Side-chain changes in a nanobody designed against an Imm27 family immunity protein

The target was a bacterial immunity protein of the Imm27 family, or possibly one domain of it. The site combined a helical stretch, several strands and their neighboring loops.

Target sequence: MCTLENMDIDSTESEIVGEWIEQSAGKVVANHSCERIDWLVKYALKEISVNGDSWEILYQNPKDGAYWEMSYPSSHMHGGGPPKLSKLSSALAKEKYGASSNT

The binder was a 120-residue nanobody with this starting sequence: QVQLVETGGGLVQAGGSLRLSCAASGNIFGILLMGWFRQAPGKQRELVAAITSQGLTDYADSVKGRFTISRDNTKGSVYLQMNSLKPEDTAVYYCAARAFVPGLGLYDYWGRGTQVTVSS

Predicted structure:
């Protein structure tokens, strides 16, 4: 039985993949992961850097220092598609975003 | 729903300045990311500048040092100060935002664009 929680990241997770699910013909709704991602980026994660070209944002979890990237793997879809939140290694965060130490 | 309206475009001579404004209406407190993109005839749309709700910015290399993006979260407005304009800055400039939509999560909105023409 699932219970409602603060939606926080489980230490074993490496990605949270949002999906838009067809509810009826022509109508979609977001899955629970979309709600978790929205909550996490609003209330739990710290914004570190932005890549404006790809419309992606790098976050850091203040509890353990881990880096998380919000992206849109189906960005061709109307509205940008559902979001994905992926854990990045410190090395990849540095390579892609300049290692988080924004001024 | 969010709607974006750009203003401030026009004709300006090279070396001049323009300030673009983008007004957002609707659920402005759900906007996480705003920015400006531009598209010249025959070219792909490209980033000009982006700004997050916490004020983090990213600029295209071609505009760094000349353009400044700013944001007023209470008004849902984003601005682009464009200085030292060059003919290659001529394009339609689009405002864009990523905002929360109940039932879908985050969703991208685009304005209709405003023309900027820089004459030599």
């Amino acid at each position: 039985m699932c219970t409602l929680e603060n939606m926080d990241i489980d230490s074993t997770e490496s990605e949270i993949v949002g999906e838009w699910i067809e509810q009826s013909a022509g109508k979609v709704v977001a899955n629970h992961s979309c709600e978790r991602i929205d909550w996490l980026v609003k209330y739990a994660l710290k914004e570190i850097s932005v890549n404006g070209d790809s419309w992606e944002i790098l976050y850091q979890n203040p509890k353990d220092g881990a880096y998380w990237e919000m992206s849109y793997p189906s960005s061709h879809m109307h509205g940008g598609g559902p979001p994905k939140l992926s854990k990045l290694s410190s090395a990849l965060a540095k390579e892609k975003y300049g290692a988080s130490s924004n001024t | 729903q969010v709607q974006l309206v750009e203003t401030g475009g026009g004709l300006v001579q090279a070396g001049g300045s323009l300030r673009l404004s983008c007004a957002a209406s609707g659920n402005i407190f759900g906007i996480l990311l705003m920015g400006w993109f531009r598209q010249a005839p025959g070219k792909q749309r490209e980033l000009v500048a982006a700004i997050t709700s916490q004020g983090l910015t990213d600029y295209a290399d071609s505009v760094k040092g000349r353009f400044t993006i700013s944001r007023d979260n209470t008004k849902g407005s984003v601005y682009l100060q464009m200085n030292s304009l060059k003919p290659e800055d001529t394009a339609v400039y689009y405002c864009a935002a990523r905002a929360f939509v109940p039932g879908l999560g985050l969703y991208d909105y685009w304005g209709r664009g405003t023309q900027v023409t820089v004459s030599s």

Numbering runs sequentially along each chain and follows no antibody scheme. All structures and outcomes were computed, and none was confirmed by experiment. Each mutant was made from, and compared with, the best design up to that point, called the template.

Valine in place of Leu33 in CDR1, with phenylalanine in place of Ala50 in CDR2, was computed to be strongly unfavorable. Leu33 had rested against target Trp55 and Ile57, while Ala50 only grazed target Gly52 and Trp55. The mutant could not be placed reliably on the target. A phenyl ring may have crowded Trp55, though the changes were not separated.

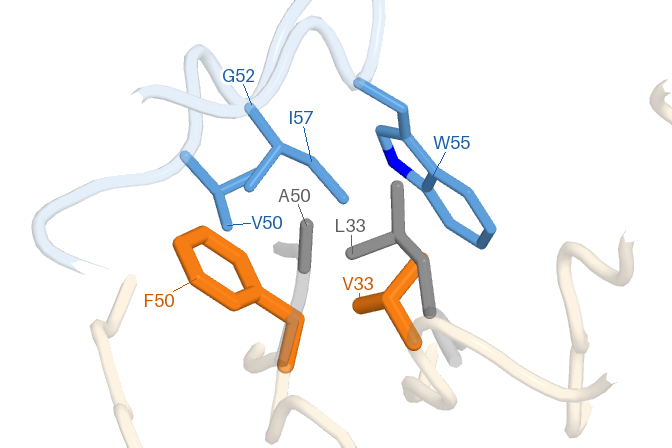
Phe50 and Val33 near target Trp55 and Ile57, with old side chains gray, new ones orange and target residues blue. Each close-up shows one of several predicted models, with close polar atoms joined by dashes; the text counts only contacts that most of the models share.

Combining phenylalanine in place of Gly35 in CDR1 with tyrosine in place of Phe100 in CDR3 was also computed to be highly unfavorable. Gly35 had just reached target Trp55, and Phe100 had lain against Asp38 on the target helix. No dependable complex emerged. There may have been no room for a ring at position 35, or for the added hydroxyl at 100.

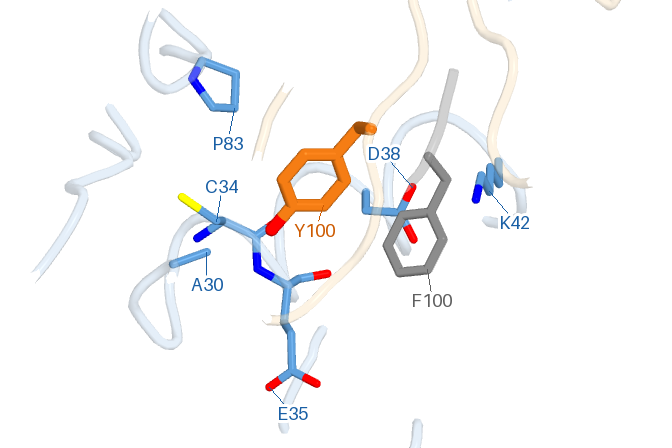
Tyrosine in place of Phe100, with target Glu35, Asp38 and Lys42.

Valine in place of Leu104 in CDR3 was computed to be unfavorable. Leucine had touched target Trp20 and Val28 and hydrogen-bonded to Trp20 through its backbone. The shorter valine kept the Trp20 interactions but no longer reached Val28. Its branching close to the backbone may also have constrained the loop.

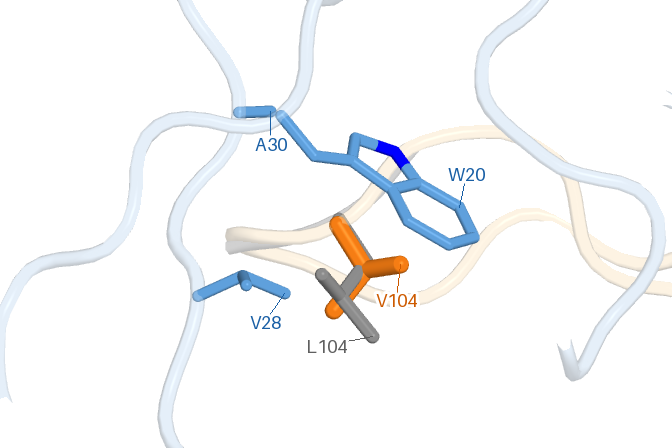
Valine in place of Leu104, with target Trp20, Val28 and Ala30.

Glycine in place of Leu104, together with valine in place of Leu33, was computed to be favorable, and this mutant became the template. Gly104 kept only the backbone bond to target Trp20, and Val33 kept target Trp55 but lost Ile57. Elsewhere, binder Leu32 met target Met70, Phe100 reached target Ile37, and Arg98 bonded to the backbone of target Ser54, while binder Gly103 lost its bond to target Ala30. A more flexible CDR3 may have settled differently, but neither change could take sole credit.

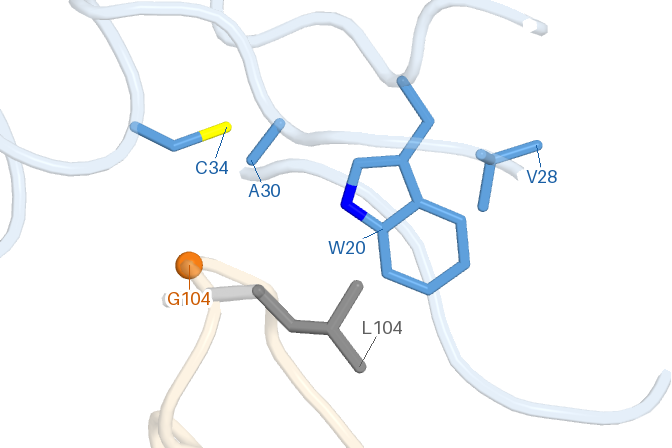
Glycine in place of Leu104, with target Trp20, Val28 and Ala30.

A mutant with proline in place of Thr52 in CDR2 and tyrosine in place of Leu106 in CDR3 was computed to be very unfavorable. Thr52 had hydrogen-bonded to target Glu47 and touched Val50. Leu106 had nestled against target Tyr72 and Pro83, with backbone bonds to Tyr72 and Gly81. The mutant's position on the target was uncertain. Proline lacks threonine's hydroxyl, and tyrosine may have been too large for the leucine's niche.

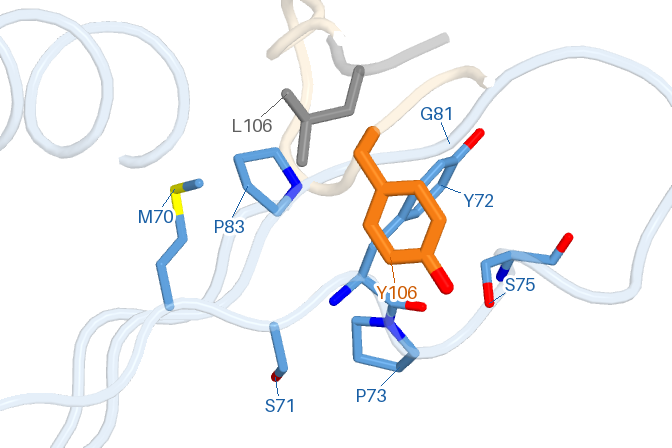
Tyrosine in place of Leu106, laid onto the earlier design's pose, with target Tyr72, Gly81 and Pro83.

Proline in place of Leu32 in CDR1, paired with methionine in place of Thr52, was computed to be strongly unfavorable. Pro32 still touched target Met70. Met52 spread across target Glu47, Ser49, Val50 and Ile57 but could not keep the hydrogen bond to Glu47, and binder Asp58 lost its hold on target Gly52. Broader packing may have been a poor trade for those polar links, although proline could also have distorted CDR1.

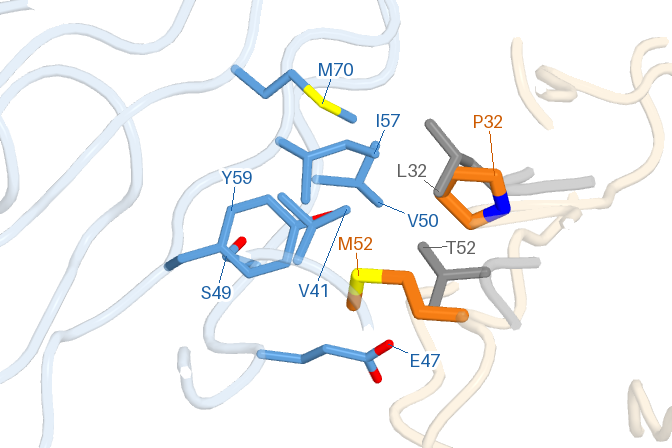
Met52 and Pro32, with target Glu47, Val50, Ile57 and Met70.

On its own, tyrosine in place of Leu56 in CDR2 was computed to be highly unfavorable. Leucine had lain along the target strand at Glu47, Ile48 and Ser49, and the mutant yielded no trustworthy pose. The longer, rigid ring probably could not lie there in the same way.

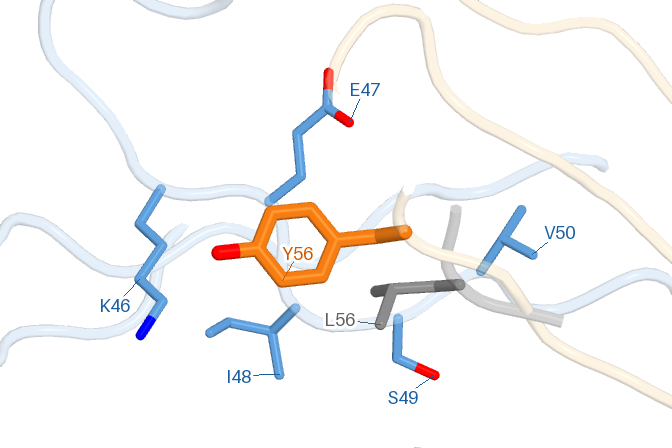
Tyrosine in place of Leu56, with target Glu47, Ile48 and Ser49.

The pairing of arginine in place of Gly104 and threonine in place of Asp108, both in CDR3, was computed to be strongly unfavorable. Arg104 kept the backbone bond to target Trp20 without its side chain finding a partner. Asp108 had rested on target Tyr72, whereas Thr108 touched target Trp55 and made a backbone bond to Gly79. The bond from binder Gly103 to target Ala30 returned and binder Leu32 left target Met70, suggesting a partial return to the starting arrangement.

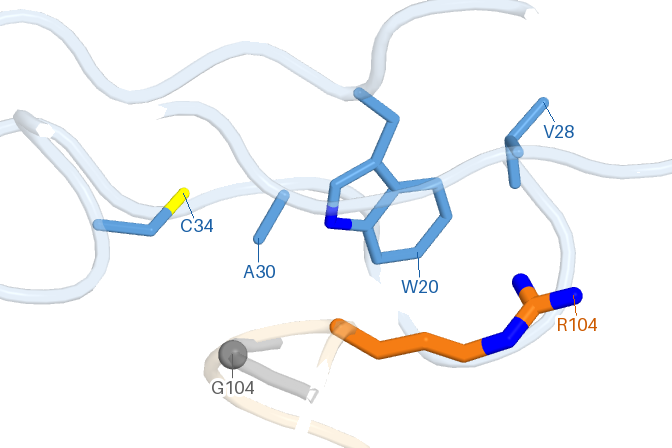
Arginine in place of Gly104, with target Trp20, Val28 and Ala30.

Serine in place of Gly35, along with arginine in place of Gly103 in CDR3, was computed to be very unfavorable. Like the glycines, the new residues merely brushed target Trp55 and Ala30, respectively. Binder Ala50 lost its packing on Trp55, and Arg98 its bond to target Ser54. Either glycine may have been needed for the binder's own shape, but the contacts did not settle this.

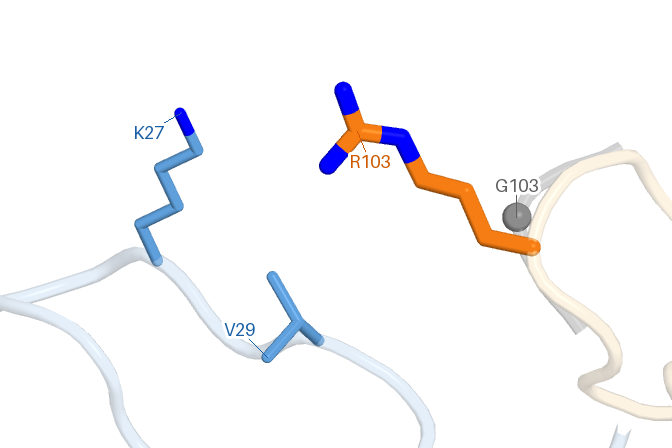
Arginine in place of Gly103, with target Lys27 and Val29.

Isoleucine in place of Gly104 was computed to be strongly unfavorable. It added packing on target Trp20 to the existing backbone bond, and the bond between binder Gly103 and target Ala30 reappeared. However, Phe100 left target Ile37 and Met70, and Asp108 left target Tyr72. This single change suggested that glycine's freedom at position 104 was worth more to the loop than a local hydrophobic contact.

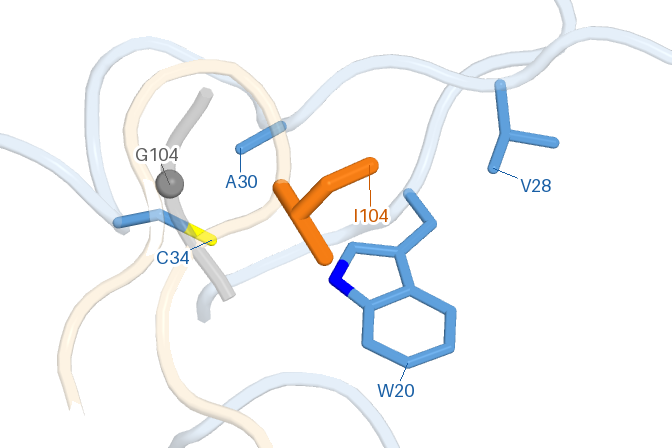
Isoleucine in place of Gly104, with target Trp20, Val28 and Ala30.

Two CDR3 changes, isoleucine in place of Phe100 and histidine in place of Tyr107, were together computed to be highly unfavorable. Phe100 had covered target Ile37, Asp38, Val41, Met70 and Pro83, and Tyr107 had lain against target Trp20, Gly79 and Gly80. No reliable binding mode was predicted. Both replacements were smaller and differently shaped, and either might have loosened the loop's fit.

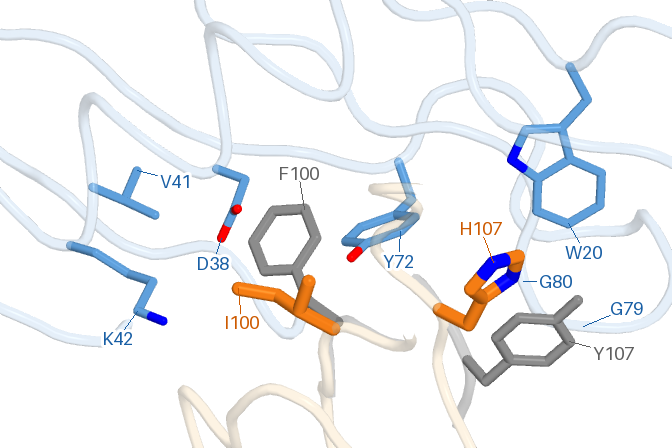
Ile100 and His107, with target Trp20, Asp38, Val41 and Gly79.

Arginine in place of Leu32 plus valine in place of Leu56 was computed to be very unfavorable. The leucines had touched target Met70 and the target strand from Glu47 to Ser49, respectively, and the mutant found no convincing placement. Arginine would bring a charge next to a nonpolar methionine, while valine may have been too short to lie along the strand.

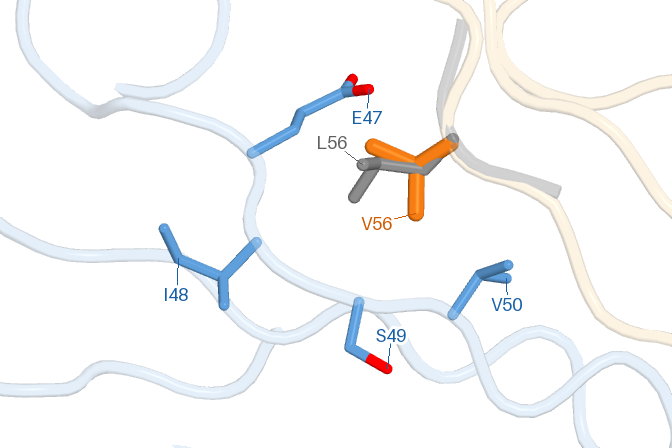
Valine in place of Leu56, with target Glu47, Ile48 and Ser49.

Glycine in place of Asp108 was computed to be strongly unfavorable. Packing on target Tyr72 gave way to a backbone bond with target Gly79. Binder Arg98 also lost its bonds to the backbone of target Ser54 and Trp55, and binder Ala50 came off Trp55. The aspartate may therefore have helped hold the base of CDR3, and with it Arg98, in position.

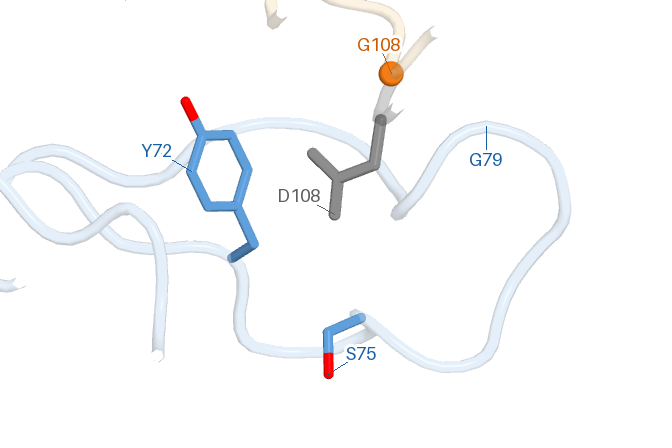
Glycine in place of Asp108, with target Tyr72, Ser75 and Gly79.

Serine in place of Gly105 in CDR3 was computed to be favorable and was carried into the template. Glycine had only skimmed target Trp20, Gly81 and Pro83. Serine both packed against Trp20 and hydrogen-bonded to it, while binder Gly104 and Tyr107 gave up their contacts with that residue. A small hydroxyl side chain apparently offered a better way to engage the indole.

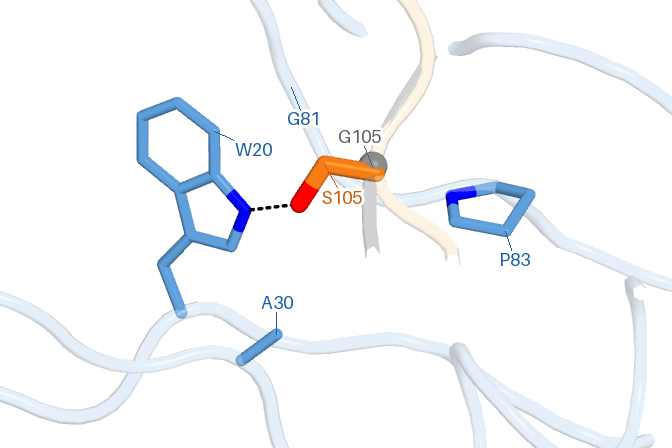
Serine in place of Gly105, with target Trp20, Gly81 and Pro83.

Arginine in place of the new Ser105 was computed to be unfavorable. It stretched over target Trp20, Val28 and Ala30 and bonded to the Val28 backbone, but the hydrogen bond to Trp20 disappeared. Binder Arg98 again lost its bonds to target Ser54 and Trp55. Those losses seemed to outweigh both the longer reach and new bonds from CDR2 to target Glu47.

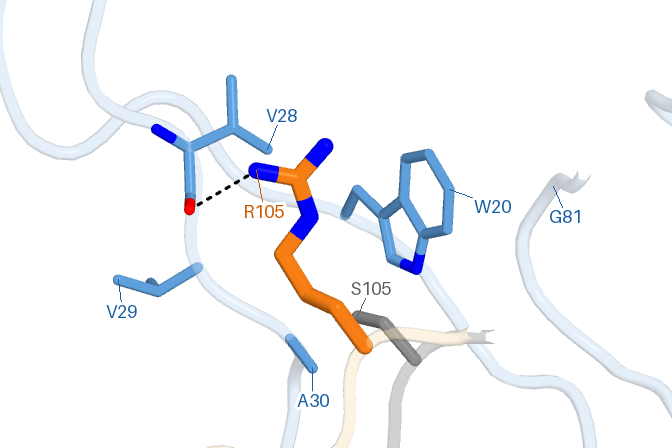
Arginine in place of Ser105, with target Trp20, Val28 and Ala30.

Serine in place of Gly30 in CDR1, with leucine in place of Phe100, was computed to be favorable, and both changes were kept. Position 30 had no lasting contact before or after. Leu100 stayed on target Asp38, gave up Val41, Met70 and Pro83, and gained packing and a backbone bond with Lys42. Binder Gly103 formed a backbone bond to target Asp38, and Val33 regained target Ile57. Leucine may have let CDR3 meet the helix's polar groups, though an indirect effect of Ser30 could not be excluded.

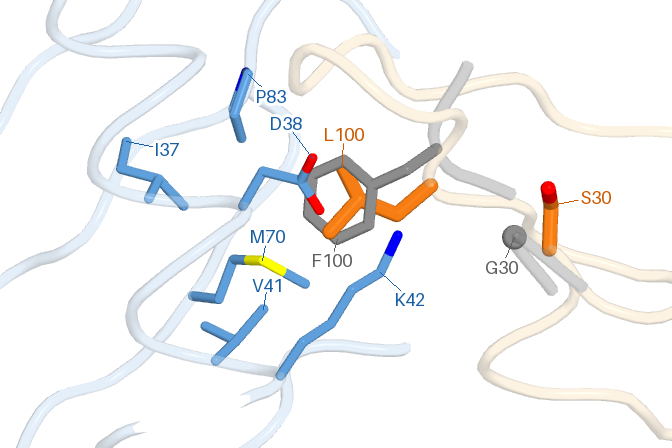
Leu100 and Ser30, with target Asp38, Val41, Lys42 and Met70.

That mutant was the best design overall, with a confidently predicted interface that was computed to be far more favorable than the starting one. It carried Ser30, Val33, Leu100, Gly104 and Ser105.

Final sequence: QVQLVETGGGLVQAGGSLRLSCAASGNIFSILVMGWFRQAPGKQRELVAAITSQGLTDYADSVKGRFTISRDNTKGSVYLQMNSLKPEDTAVYYCAARALVPGGSLYDYWGRGTQVTVSS

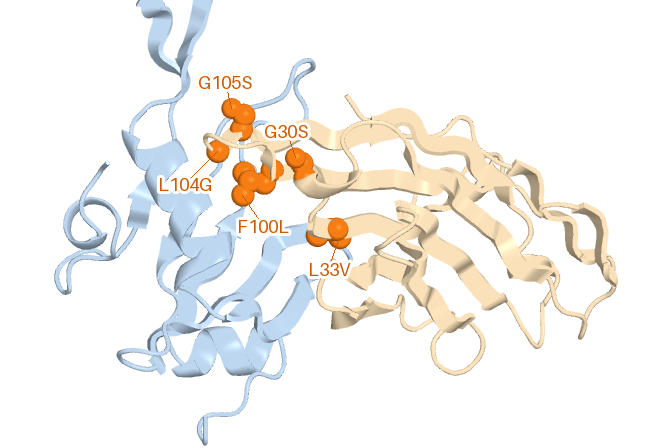
The final complex, with the target pale blue, the binder pale orange and side chains that differ from the start as orange spheres.

The predictions favored a binder that surrounded target Trp55 with nonpolar residues (Val33, Phe37, Ala50 and Ala96) and used Arg98 to bond to the neighboring target backbone. In CDR2, the favored designs kept a small hydroxyl residue at 52 for target Glu47, leucine at 56 along the strand, and Asp58 against target Gly52. In CDR3, they had leucine at 100 against target Asp38 and Lys42, glycines at 103 and 104, and serine at 105 for target Trp20. Leu106, Tyr107 and Asp108 covered the target loops around Tyr72 and Gly79 to Pro83.

The predictions disfavored tyrosine at 56, branched side chains at 104, arginine at 105 and loss of the side chain at 108. Rings near target Trp55, and prolines at binder positions 32 or 52, also fared poorly, though only in paired changes. Extra local packing was generally not favored when it came with lost contacts elsewhere.